# Editing a minibinder against a GntR family transcriptional regulator

The target, a GntR family transcriptional regulator from Alphaproteobacteria: MVPLRQTRFNDLSLGITIDRPRSLVATVVERLRQAIIDAELALGSELSEAGLASMLGVSRTPIREALTILQQQGMVNIIPQRGTYVFFPTEQDIIDLCEYRIVLESRALSFAMARHRDETTTQLELALDMMDRARADGDPVAYSRADTVFHEAFIRNCRNRYLQEGFEQVAGQIATLRTHLSVPIAGAQDRSYIHHTEIVEAFRKGDILAIDAVLTDHILSTRKSYIEAMQEGLIKPPAVAARPPAGLGRFSS

The starting design, a 93-residue minibinder: SDEEDDRLVERFVEAFRATREIDPDMANLDDFSLDQFRSLFRVLRRGHERRGEPFDLDDEDVYRRFKSFFRPYFKDDEAFDRFYDEFKERLRR

The site was a helical surface with a nonpolar patch formed by target Leu126, Met130 and Val149. Around it lay the target's acidic Asp118, Glu119, Glu125 and Asp129 and its basic Arg133 and Arg145. The binder met this surface mainly with its second and third helices. All structures and changes in binding were computed, not measured.

Trial 1. The edits were Leu40→Tyr and Arg42→Gly, in the binder's second helix. Leu40 had rested against target Leu126, while Arg42 had formed a salt bridge with target Asp129 near the like-charged Arg133. The variant came out far behind the start in the prediction and was dropped. It had no reliable bound pose. Tyrosine may have crowded the interface, while glycine removed a charged partner and may have destabilized the helix.

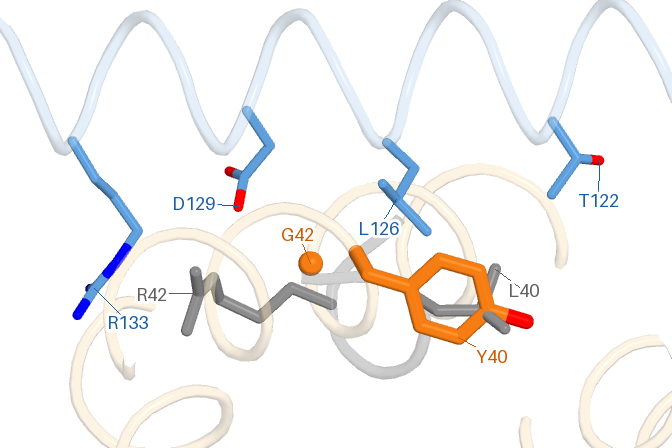
Leu40→Tyr and Arg42→Gly overlaid on the earlier pose, with old side chains gray, new ones orange, and target Thr122, Leu126, Asp129 and Arg133 blue. In every panel, a dashed line is a polar contact in that particular model; the text goes by what most predictions agree on, which may be fewer bonds.

Trial 2. Asp35→Asn in the second helix was paired with Phe69→Leu in the third. Asp35 had made a salt bridge with target Arg133, and Phe69 had lain against target Gln123 and Leu126. The pair came out ahead in the prediction and became the running best. The binder shifted, leaving Asn35 only grazing target Met130 and Arg133, and Leu69 grazing Leu126. These lighter contacts did not explain the gain.

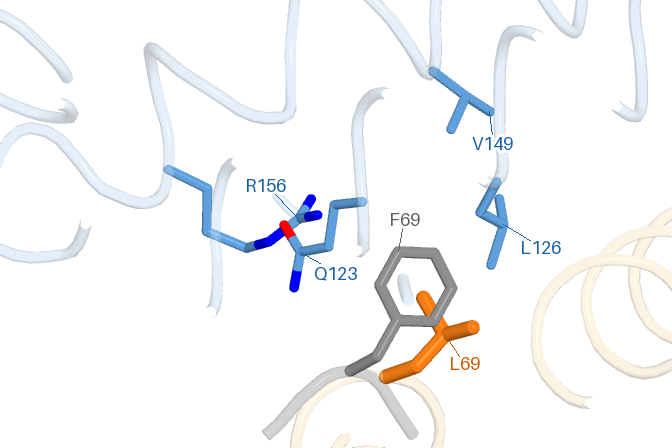
Phe69→Leu beside target Gln123, Leu126, Val149 and Arg156.

Trial 3. Next came Asn28→Asp in a loop and Gln36→Asn in the second helix. Asn28 had only brushed target Arg22, whereas Gln36 had leaned on target Met130. The prediction put this variant far behind the running best, with no dependable placement on the target. Asparagine is one carbon shorter than glutamine and perhaps could not reach Met130, though the loop's added charge could also have mattered.

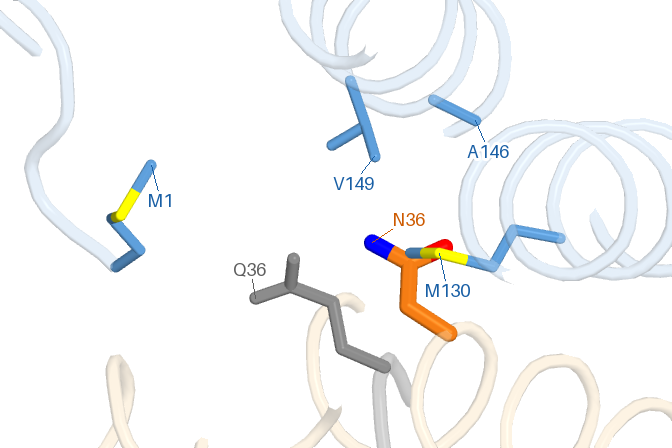
Gln36→Asn overlaid on the earlier pose, near target Met130, Ala146 and Val149.

Trial 4. Gln36→Trp and Ser39→Trp changed neighboring turns of the second helix. Gln36 had contacted target Met130, while Ser39 had nestled against target Leu126 and Asp129, hydrogen bonding to the latter. This design fell far behind in the prediction. No convincing complex emerged, plausibly because two bulky rings could not fit where the helices met closely, and serine's hydroxyl was gone.

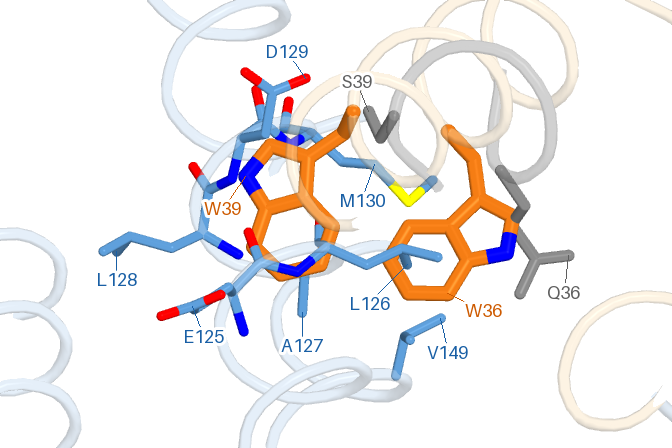
Gln36→Trp and Ser39→Trp overlaid on the earlier pose, near target Leu126, Asp129 and Met130.

Trial 5. Arg38→Gln in the second helix came with Arg65→Glu in the third. Arg38 had pressed against target Arg133 despite their shared charge. Arg65 had hydrogen bonded to target Thr122 and the Asp118 backbone and formed a salt bridge with Glu119. In the prediction, the variant came out far behind, and its pose was uncertain. Repulsion between Glu65 and the target's two nearby acids was a likely cause, although neither edit was tested alone.

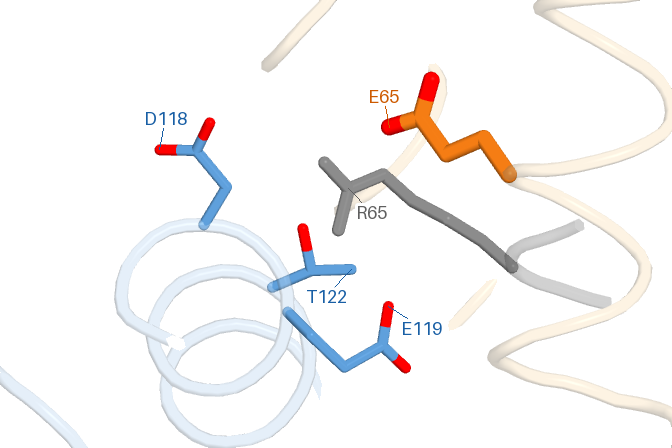
Arg65→Glu overlaid on the earlier pose, beside target Asp118, Glu119 and Thr122.

Trial 6. Ser39→Val and Leu40→Ile altered adjacent residues in the second helix. Both had touched target Leu126, and Ser39 had also hydrogen bonded to target Asp129. The pair landed far behind the running best in the prediction and could not be placed reliably. Valine lacks a hydroxyl, and both new side chains branch next to the backbone, which may have suited this closely packed helix poorly.

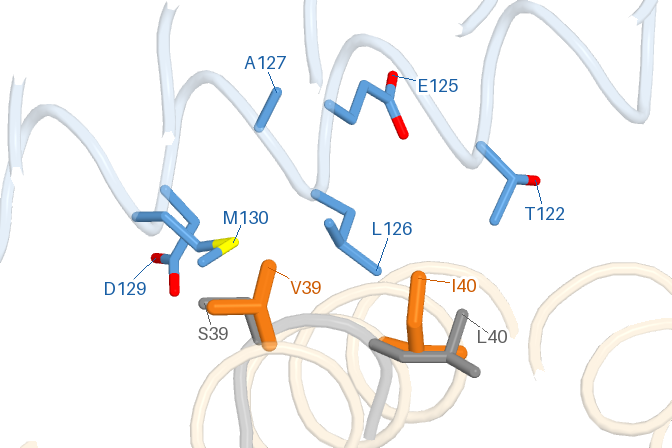
Ser39→Val and Leu40→Ile overlaid on the earlier pose, near target Leu126, Asp129 and Met130.

Trial 7. The edits were Asp5→Glu in the first helix and Leu44→Phe in the second. Asp5 had made no lasting target contact, and Leu44 had just skimmed target Thr122. The variant came out far behind in the prediction, without a trustworthy pose. Such sparse contacts offered little explanation, though the larger ring might have disturbed the binder's own packing.

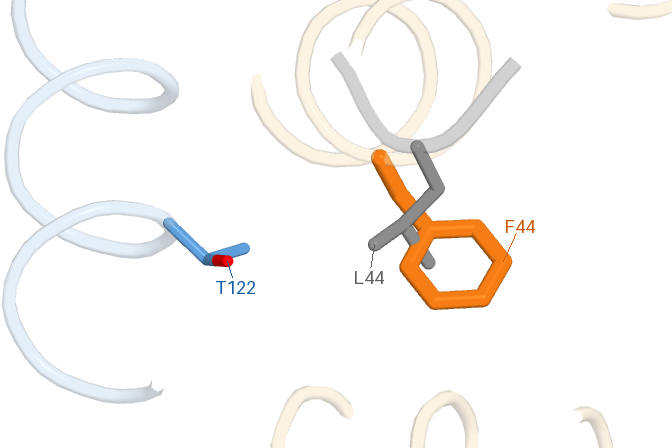
Leu44→Phe overlaid on the earlier pose, beside target Thr122.

Trial 8. Phe32→His was combined with Leu40→Ile, both in the second helix. Phe32 had covered target Met130, Arg145 and Val149, and Leu40 had met target Leu126. The prediction left this design far behind, its binding geometry unresolved. Histidine offered less nonpolar surface, but Ile40 had also been present in trial 6, making it at least as plausible a cause.

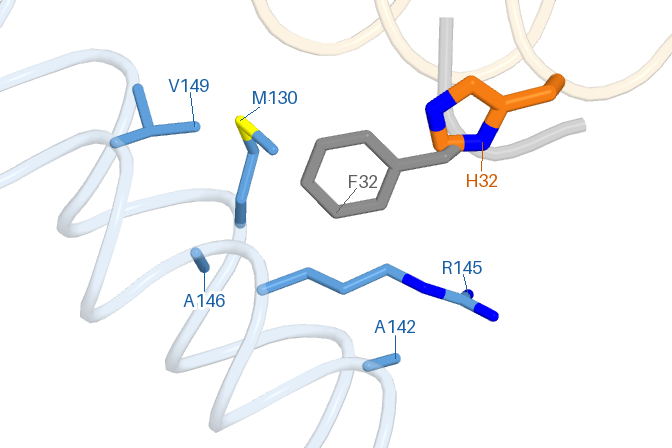
Phe32→His beside target Met130, Arg145 and Val149.

Trial 9. Arg38→Glu and Gly47→Lys both lay in the second helix. Arg38 had sat against target Arg133, while Gly47 had lacked a consistent target partner. The variant came out ahead in the prediction, and both edits joined the running best. Glu38 formed a salt bridge with Arg133, and in the shifted pose binder Asn35 hydrogen bonded to the same arginine. Salt bridges from binder Asp30 to target Arg145 and binder Arg42 to target Asp129 were lost, as was a like-charge encounter between binder Arg50 and target Arg204. Turning repulsion into attraction at Arg133 probably helped. Lys47 found no steady partner here, but may have stabilized the helix by replacing glycine.

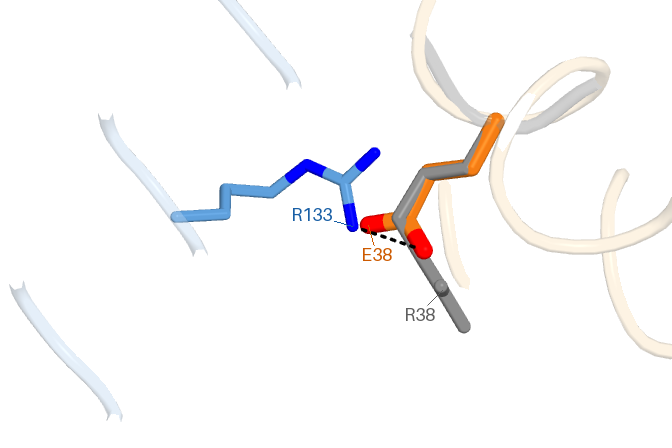
Arg38→Glu beside target Arg133.

Trial 10. Phe32→Glu was paired with Arg65→His. Phe32 had rested on target Met130, Arg145 and Val149, and Arg65 had engaged target Asp118, Glu119 and Thr122. The design came out about level in the prediction, so the running best stayed. Glu32 only brushed the ring's former partners. His65 hydrogen bonded to Asp118 and Thr122, binder Arg64 gained salt bridges to Asp118 and Glu119, and binder Ser68 moved its hydrogen bond from Glu119 to target Gln123. Gains along the third helix may have offset lost packing at position 32.

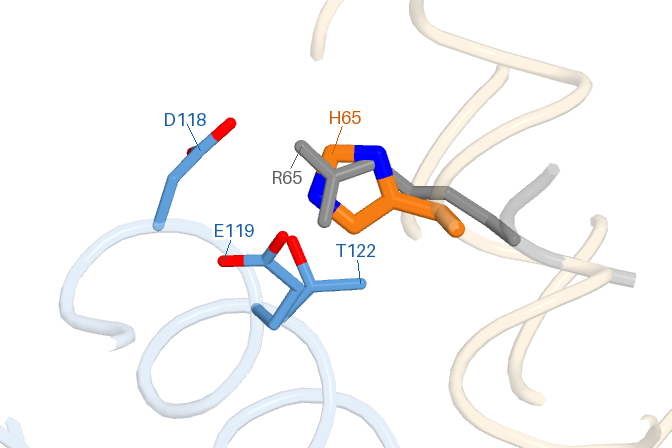
Arg65→His beside target Asp118, Glu119 and Thr122.

Trial 11. Arg65→His was tried with Leu69→Tyr, one turn along the third helix. Arg65 had contacted target Asp118, Glu119 and Thr122, while Leu69 had scarcely reached target Leu126. This pair moved ahead in the prediction and became the running best. The pose shifted, and the bonds made by binder Arg64, His65 and Ser68 in trial 10 reappeared. Tyr69 lay against target Gln123, Leu126 and Arg156. The gain probably reflected having that polar network together with broader packing at position 69 and an intact Phe32, though their shares could not be separated.

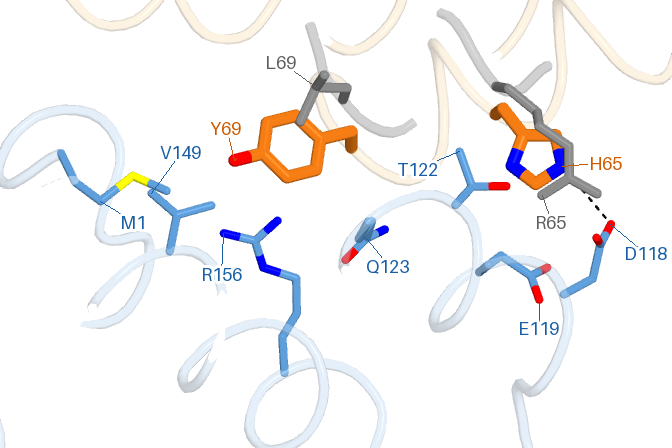
Arg65→His and Leu69→Tyr near target Asp118, Thr122, Gln123 and Arg156.

Trial 12. Ser33→Leu in the second helix accompanied Ala79→Gln in the fourth. Neither original residue had touched the target consistently. The variant came out far behind the running best in the prediction, with no credible bound arrangement. Interface contacts did not account for the loss.

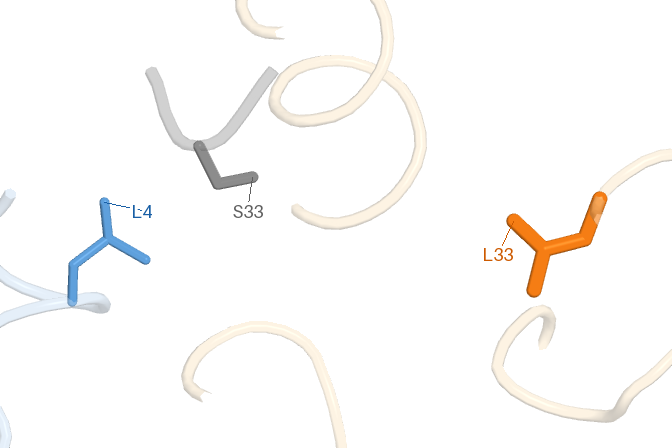
Ser33→Leu overlaid on the earlier pose, near target Leu4.

Trial 13. The edits were Leu29→Phe in a loop and Phe32→Gln. Leu29 had held no steady target contact, while Phe32 had covered target Met130, Arg145 and Val149. The prediction placed the pair far behind and yielded no reliable pose. Losing the ring at position 32 may have cost packing, but glutamate had been tolerated there alongside His65, so the bulkier loop residue may also have contributed.

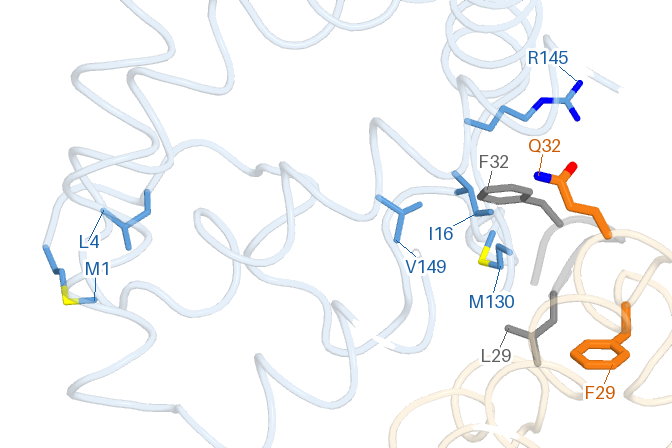
Leu29→Phe and Phe32→Gln near target Leu4, Met130, Arg145 and Val149.

Trial 14. Glu38→Arg was combined with Tyr73→Leu in the third helix. Glu38 had formed a salt bridge with target Arg133, and Tyr73 had leaned on target Leu4. The variant came out far behind in the prediction. In the shifted pose, Arg38 faced a like charge again and Leu73 made no lasting target contact. Binder Asn35 lost its hydrogen bonds to Arg133, and binder Ser39 lost one to the target's Met130 backbone. These losses apparently outweighed a restored bridge from binder Arg42 to target Asp129 and new packing of binder Phe32 on target Ala146. Either edit could have been responsible.

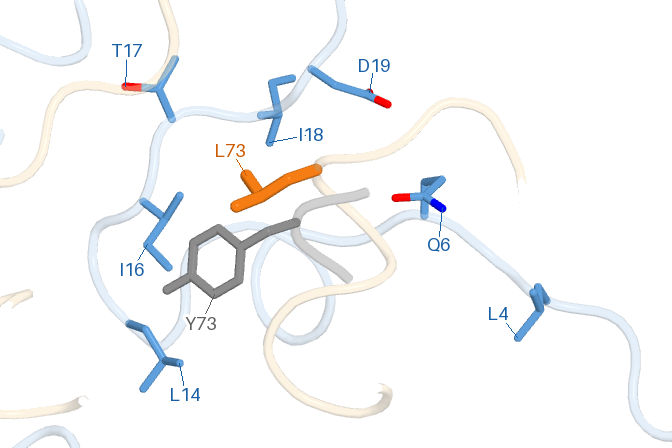
Tyr73→Leu near target Leu4, Gln6 and Ile16.

The overall best was the design from trial 11, which came out far ahead of the start in the prediction and had a confidently modelled interface. It carried Asp35→Asn, Arg38→Glu, Gly47→Lys, Arg65→His and, by way of leucine, Phe69→Tyr.

Its sequence: SDEEDDRLVERFVEAFRATREIDPDMANLDDFSLNQFESLFRVLRRKHERRGEPFDLDDEDVYRHFKSYFRPYFKDDEAFDRFYDEFKERLRR

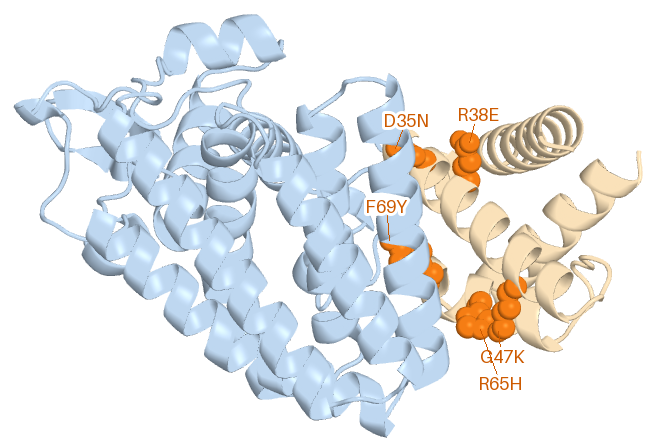
The whole final complex, with the target pale blue, the binder pale orange and the side chains that differ from the start as orange spheres.

Because edits came in pairs, the preferences at single positions remained inferences. The predictions favored a second helix that covered the target's nonpolar patch with Phe32, Gln36 and Leu40 and kept a small hydrogen-bonding serine at position 39. They favored an acid at position 38 and a polar Asn35 facing target Arg133, while binder Arg46 paired with target Asp129. Near target Asp118, Glu119 and Thr122, they favored positive or hydrogen-bonding side chains: Arg64, His65 and Lys47, which reached Asp118 in the final model. Binder Ser68 bonded to target Gln123, and aromatic Tyr69 and Tyr73 extended the packing to target Arg156 and Leu4. The predictions disfavored designs with bulky or backbone-adjacent branched replacements at positions 39 and 40, a shorter or much larger residue at 36, an acid at 65, or a positive charge at 38.